# Substitutions in a minibinder against phosphoglycolate phosphatase

Target, phosphoglycolate phosphatase: MSTKASIIFDMDGTLIDSSAAMTNSVNYVRHSLGLEPIGQKYLEYHINQPDQHLPKIFYNTEAYDPDHRALFKEHYMQNSPSMIALYPDVMAMLQLLSQKAHLAIATNASDFFARHMLEKMGILDYFSAIVGANNVAEPKPSPLMVHHLMQLLESEPSKTILVGDSIKDEGAAKNAGIAFIFAGWGYGTSETAERRAGNIHELLALLNTFI

Starting binder: RRAMRNPKYRRFQARTSFRDLRRALEEGVTSLDEALAALDISESEFERFLAELEGGPEGATEEAIERLVEAADRLFE

A model of the two together, with the target as the first chain:
Amino acid sequence: MSTKASIIFDMDGTLIDSSAAMTNSVNYVRHSLGLEPIGQKYLEYHINQPDQHLPKIFYNTEAYDPDHRALFKEHYMQNSPSMIALYPDVMAMLQLLSQKAHLAIATNASDFFARHMLEKMGILDYFSAIVGANNVAEPKPSPLMVHHLMQLLESEPSKTILVGDSIKDEGAAKNAGIAFIFAGWGYGTSETAERRAGNIHELLALLNTFI
Amino acid sequence: RRAMRNPKYRRFQARTSFRDLRRALEEGVTSLDEALAALDISESEFERFLAELEGGPEGATEEAIERLVEAADRLFE
Repeated sequence: MSTKASIIFDMDGTLIDSSAAMTNSVNYVRHSLGLEPIGQKYLEYHINQPDQHLPKIFYNTEAYDPDHRALFKEHYMQNSPSMIALYPDVMAMLQLLSQKAHLAIATNASDFFARHMLEKMGILDYFSAIVGANNVAEPKPSPLMVHHLMQLLESEPSKTILVGDSIKDEGAAKNAGIAFIFAGWGYGTSETAERRAGNIHELLALLNTFI
Repeated sequence: RRAMRNPKYRRFQARTSFRDLRRALEEGVTSLDEALAALDISESEFERFLAELEGGPEGATEEAIERLVEAADRLFE
């Protein structure tokens, strides 16, 4: 059917700058547990490290407590819309790319949260599919989200590329056998990515050679 | 393209919604009354709704898929 290229984006740290909002809500839960607040840069560092044990980092627990997750969800849904923003030029980029390629989201957030945030930022309608952590047995760096998206978009691996700001995104692309572009404006770093963009204009130049 | 215009994505979304509804009912996280309210249907209509979805969302009508996704959004938001 279509040989049209597919571009899969991570959401947080690639399209949406949400670290301040995320830190605010993590600290709300920490306060309820009698824990000291953590810094935004500390959170950004840890959410992008391989093999991080986030329940311990966020709440000093061995696994996520459902009560902690419920408190985070309630607070984040209520407070994040006023604390998140698109990275510069994201809207214009999506408008241009949507004319040439299928666009999709692969996020370790829930697909419900992703739809809500993308809608609040006015960019939901650019995406043909959204896969979150709740849609798969294993989140990124597992390739499962990418596999689902390729199936949903009827996309060949050679015509599919993942754009993300973390080693988890790079790992998902590698494990799925697709191309990857590192988004250097987000939260993470990469020593291994072959393709890197420092801003949206550089990303567009790289994507245009691919699609 | 919008997610709402991708039929494969809509049915994929419905699979997740159906799984979550069944789990919530089995675990007592939601009640039958809450599910009926979210779907805006009677109990007899609910039985018909479940029967239509028994083979999975792939065989369901577009109307049933839309109701399921909307109900899941209301029930679990």

All structures here are computed models of the binder with its target, and all outcomes are predictions rather than measurements.

## Design 1: R1->Y, Y9->L, F12->H, D73->V

These substitutions rank far worse than the starting binder, which remains the template, the best design so far. In the template, binder Y9 lies against target strand residues A129 and I130, binder F12 nestles among target V131, N135, H148 and L152, and binder D73 forms a salt bridge with target R115. The variant cannot be placed reliably, and no single change can be blamed.

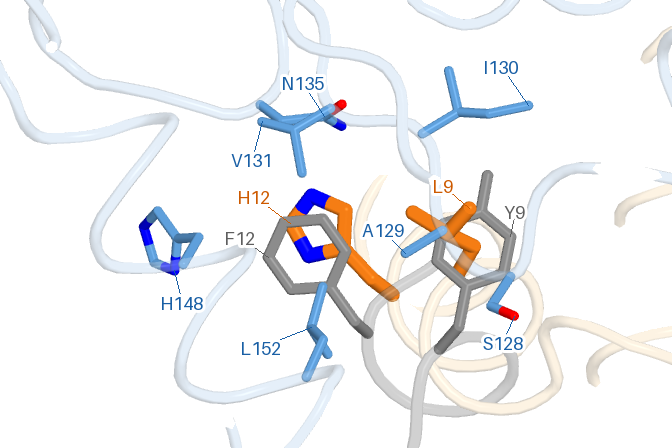
F12->H and Y9->L overlaid on the template's pose near target I130, V131 and L152, with old side chains gray, new ones orange and target residues blue. Only one of the repeated predictions is pictured each time, with dashes for its possible hydrogen bonds; only those that persist from model to model count as bonds in the text.

## Design 2: N6->E, Y9->H, D73->K, F76->W

This set is predicted to be very harmful. Template N6 donates a hydrogen bond to the backbone of target S128, which charged glutamate cannot do, and lysine at binder position 73 would face the similarly charged target R115. Either may help explain why no dependable binding mode emerges.

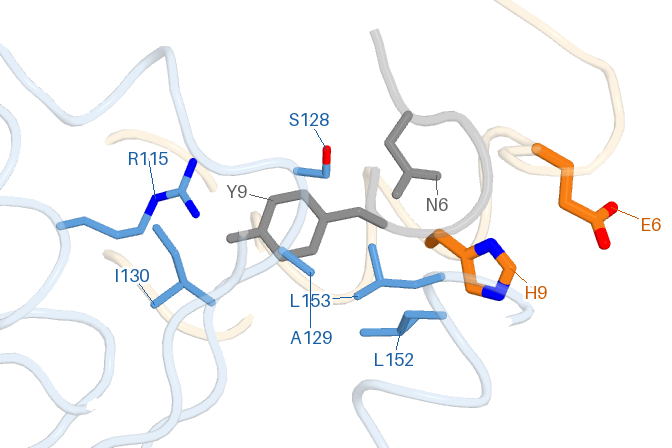
Y9->H and N6->E beside target S128, A129 and I130.

## Design 3: R2->K, Y9->I, F12->H, E77->Y

The predicted effect is strongly negative. In the template, binder R2 pairs with target D125, and binder E77 rests on target F112. Lysine preserves the charge, so replacing the binder's Y9 and F12 rings seems a likelier cause, although the new contacts are uncertain.

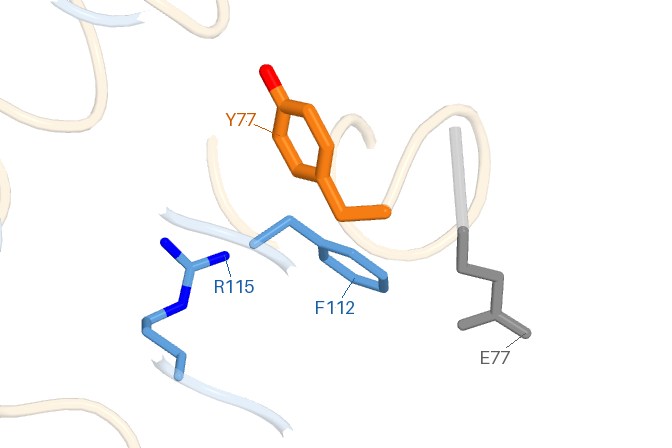
E77->Y overlaid on the template's pose near target F112 and R115.

## Design 4: F12->L

Alone, F12->L is predicted to diminish binding sharply. Leucine is still hydrophobic, yet the binder no longer has a well-defined position. The site formed by target V131, N135, H148 and L152 appears to need the size and flat shape of phenylalanine.

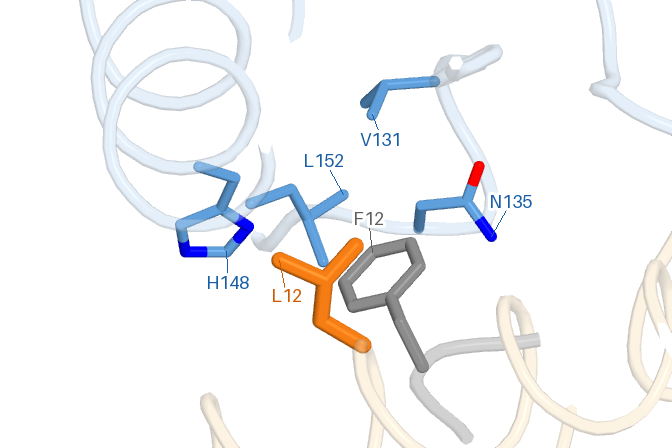
F12->L among target V131, N135, H148 and L152.

## Design 5: A3->Q, N6->T, E77->K

This combination ranks worse. Binder A3 has no steady contact to lose, whereas N6 bonds to target S128 and binder E77 touches target F112. Disturbing those contacts may be the cost, but the modeled complex is too uncertain to tell.

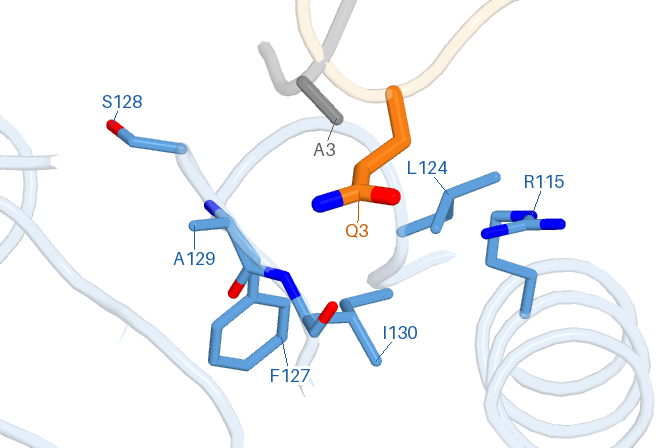
A3->Q near target L124, F127 and S128.

## Design 6: M4->L

M4->L is predicted to boost binding, and this design becomes the template. Methionine makes no lasting contact from this binder loop, while leucine settles against target L124, S128, A129 and I130. Its branched, less flexible side chain plausibly covers this largely nonpolar patch at a smaller cost in freedom of movement.

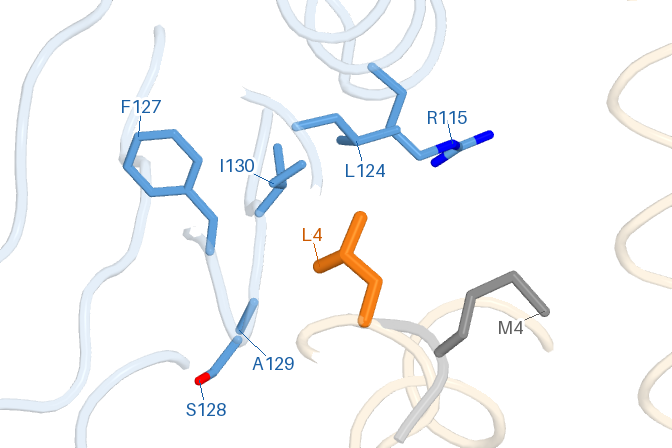
M4->L beside target L124, S128, A129 and I130.

## Design 7: A3->Y, Y9->D, F12->W, R19->Y

Together these are predicted to be highly deleterious, and the binder's placement is unresolved. Aspartate would bring a charge to target A129 and I130, and tryptophan may overfill the site that suits phenylalanine. Binder R19's hydrogen bond to the target N134 backbone is also at risk.

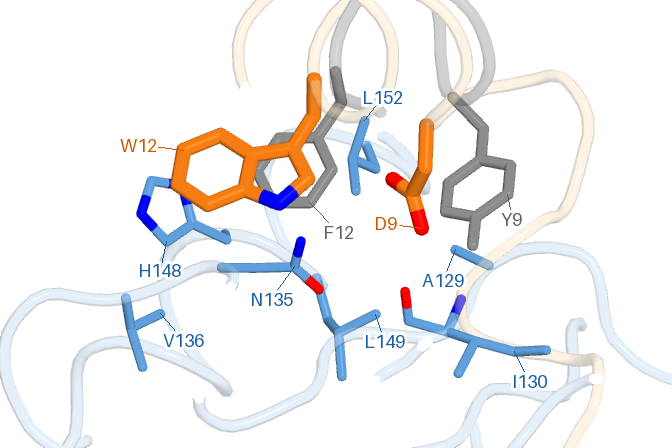
F12->W and Y9->D overlaid on the template's pose near target I130, H148 and L152.

## Design 8: R1->V, L4->F, D73->V

The design ranks far below the template and yields no trustworthy complex. Phenylalanine may fit poorly where binder L4 meets target L124 and I130, and valine cannot keep binder D73's salt bridge to target R115.

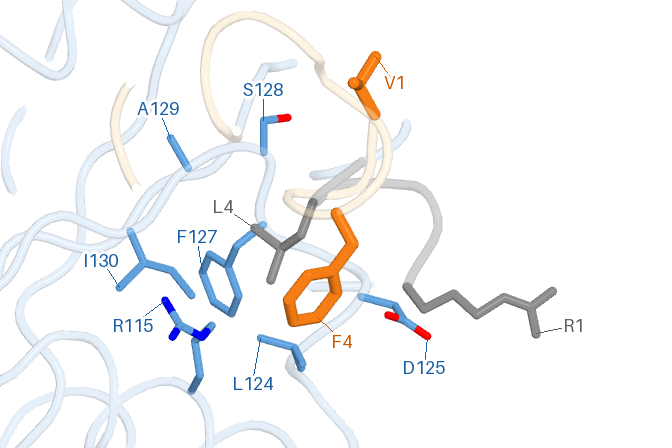
L4->F and R1->V near target L124, D125 and I130.

## Design 9: K8->L, Y9->W, E77->D

These changes are predicted to diminish binding greatly. Template K8 forms a salt bridge with target E154 and a hydrogen bond to the target Q151 backbone, and a leucine side chain can make neither. Tryptophan may also crowd the target strand, though the variant's geometry is unclear.

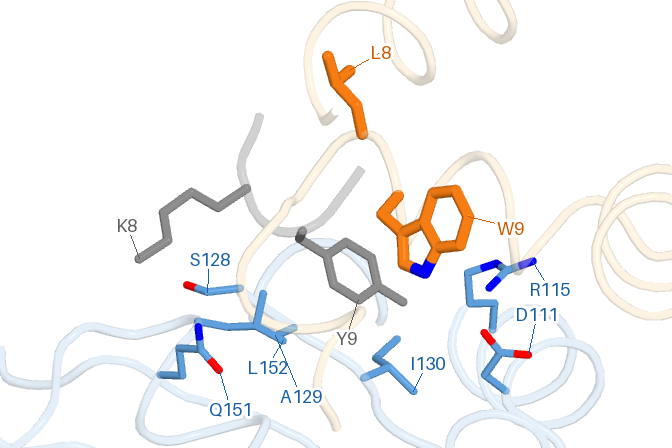
Y9->W and K8->L overlaid on the template's pose near target I130, Q151 and L152.

## Design 10: L4->R, N6->M, F76->V

A large negative effect is predicted, with no convincing docked arrangement. Binder N6 and F76 only graze the target in this template. Suspicion therefore falls on arginine, which would put a charge where binder L4 covers target L124 and I130.

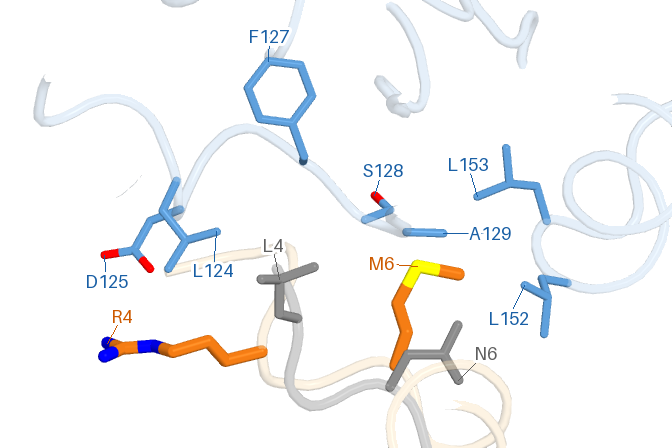
L4->R and N6->M near target L124, S128 and L152.

## Design 11: L4->Y, K8->T, Y9->L, F12->Y

This variant ranks far worse, and its contacts cannot be assigned. The new tyrosines would add bulk and hydroxyl groups near target L124 and V131, while threonine gives up the charge pairing with target E154. Any of these could contribute.

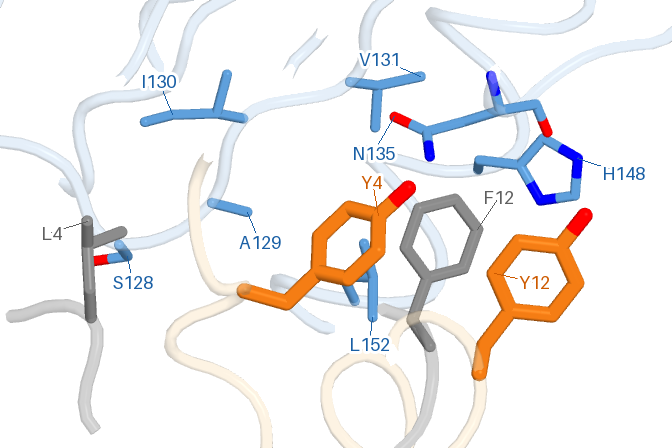
L4->Y and F12->Y overlaid on the template's pose near target I130, V131 and H148.

## Design 12: A3->F

By itself, A3->F is predicted to be very harmful. Template A3 sits against target D125, but with phenylalanine the binder finds no reliable position. The larger ring may be hard to accommodate in this setting, although the contacts do not establish why.

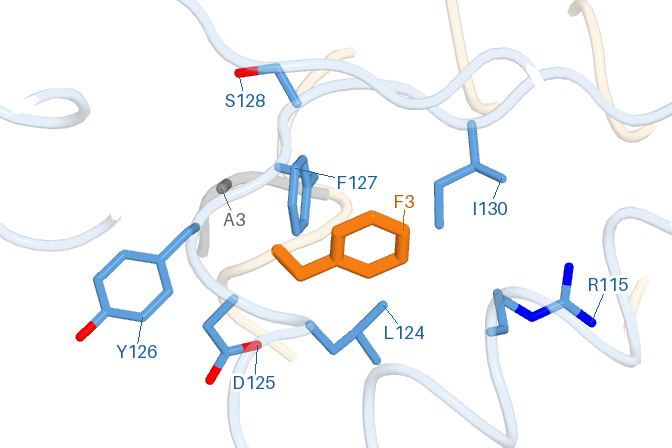
A3->F near target L124, D125 and F127.

## Design 13: A3->F, E62->D, E77->I

The trio is predicted to be beneficial, and all three enter the template. Binder F3 takes over from L4 against target L124 and S128, and its backbone bonds to that of target F127. Binder I77 keeps a backbone hydrogen bond to target K73 and adds packing on target M77 and H116, as suits a nonpolar side chain. Binder position 62 has no steady contact before or after.

Elsewhere, binder Y9 and Q13 gain contacts with target R115. Since A3->F alone ranks far worse, its value evidently depends on one or both companions.

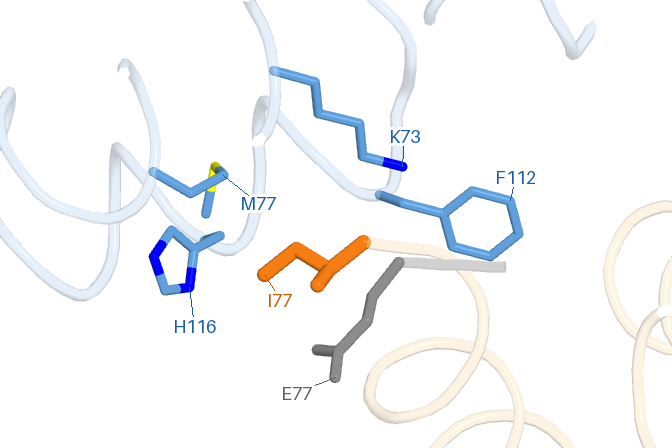
E77->I beside target K73, M77, F112 and H116.

## Design 14: D73->S

D73->S ranks worse than the new template. The salt bridge to target R115 disappears, serine only brushes target F112, and binder Q13 also loses touch with target R115. This isolated change suggests that a negative charge is useful here.

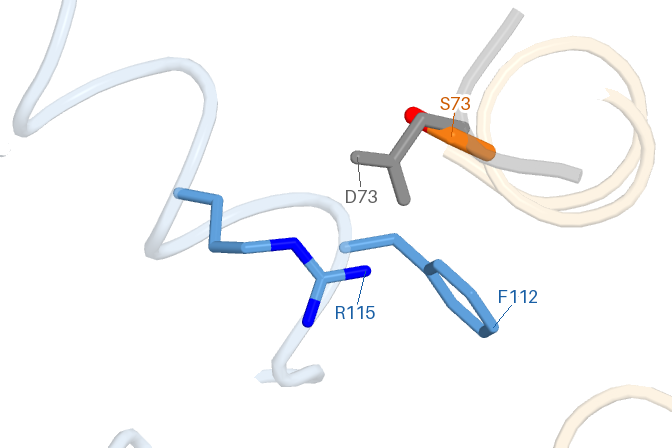
D73->S beside target F112 and R115.

## Design 15: R1->A, F12->E, F76->V, I77->W

The set is predicted to be strongly deleterious, leaving the binding mode undefined. Alanine cannot reproduce binder R1's salt bridges to target E119 and D125, and glutamate would probably bury a charge against target V131 and L152.

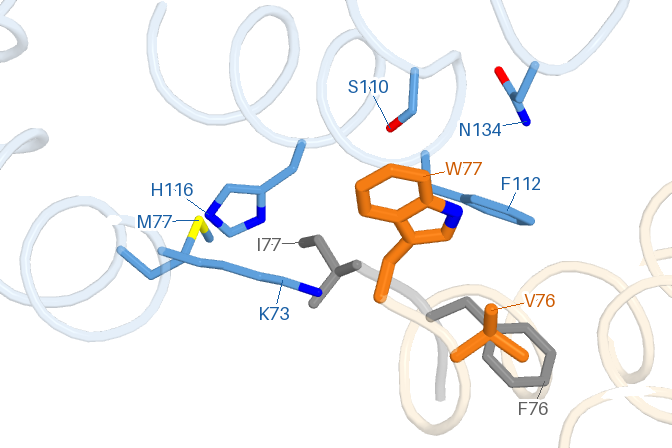
I77->W and F76->V overlaid on the template's pose near target K73, M77 and F112.

## Design 16: K8->R, D20->N, E52->D, L53->F

These substitutions are predicted to be helpful, and all are carried forward. Binder R8 retains the salt bridge to target E154, and its longer side chain also lies along target L152 and E154. Binder D20 scarcely reaches target F112, whereas N20, whose amide can donate a hydrogen bond, engages the target N134 backbone.

Binder positions 52 and 53 remain without steady contacts. Binder Y9 exchanges its bond to target R115 for packing on target L152, and binder D73 approaches the like-charged target D111. Positions 8 and 20 are plausible sources of the gain, but neither is tested alone.

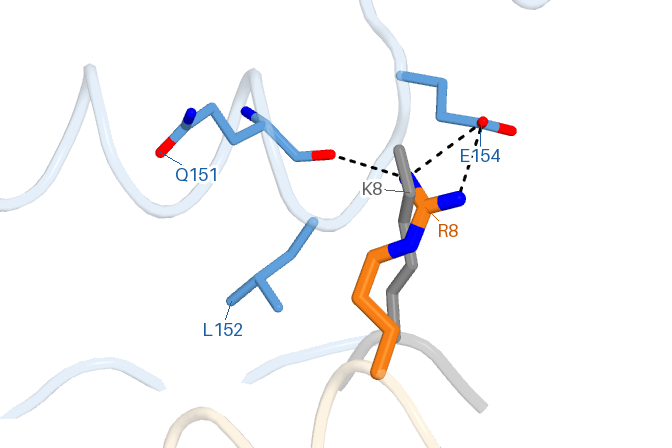
K8->R beside target Q151, L152 and E154.

## Design 17: F3->V, R8->Q, D73->P, R74->L

This design ranks far worse, so the template stands. Binder F3 spans target L124, S128, A129 and I130, while the smaller valine reaches only F127 and S128. Binder Q8 and P73 lose the salt bridges to target E154 and R115, and binder position 74 stays marginal. Reduced packing and lost charge pairs probably act together.

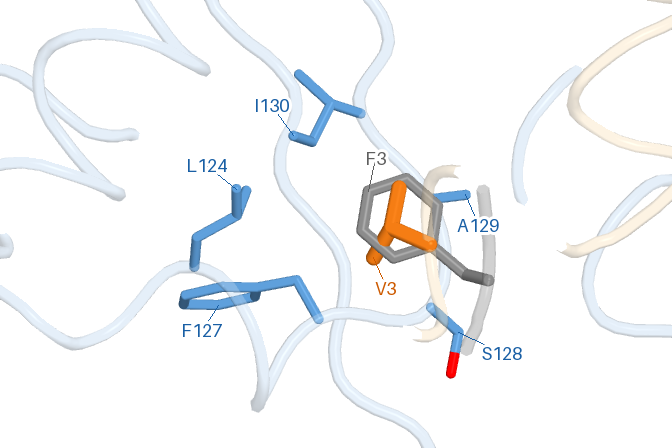
F3->V near target L124, F127, S128 and I130.

## The resulting binder

Design 16 is the best overall, ranking far better than the start with a confidently predicted interface. It carries A3->F, M4->L, K8->R, D20->N, E52->D, L53->F, E62->D and E77->I.

Final binder: RRFLRNPRYRRFQARTSFRNLRRALEEGVTSLDEALAALDISESEFERFLADFEGGPEGATDEAIERLVEAADRLFI

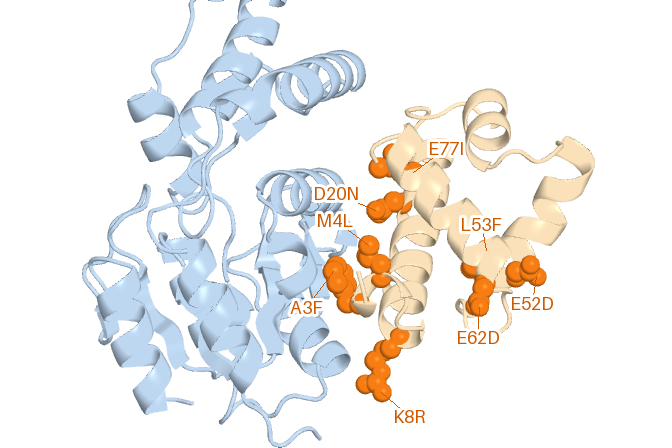
The final complex, with the target pale blue, the binder pale orange and side chains that differ from the start as orange spheres.

## What this target wants from a binder

The predictions favor an aromatic core against the target's A129 to V131 strand and nearby L152: phenylalanine at binder position 12, tyrosine at 9 and, given suitable accompanying substitutions, phenylalanine at 3. Leucine at 4 helps before F3 takes over its patch. Binder F76 supplies another aromatic anchor against target F112 and F113.

Around this core they favor complementary charges, with binder R1 facing target E119, binder R8 facing target E154, and binder D73 facing target R115. The small polar binder residues T16 and N20 add hydrogen bonds to target N135 and N134, respectively.

The clearest changes to avoid are F12->L, D73->S and unaccompanied A3->F, each predicted to be harmful alone. Other replacements of binder F12, all those tried at Y9, and aromatic or charged residues at position 4 also appear unfavorable, though that evidence comes only from combined substitutions.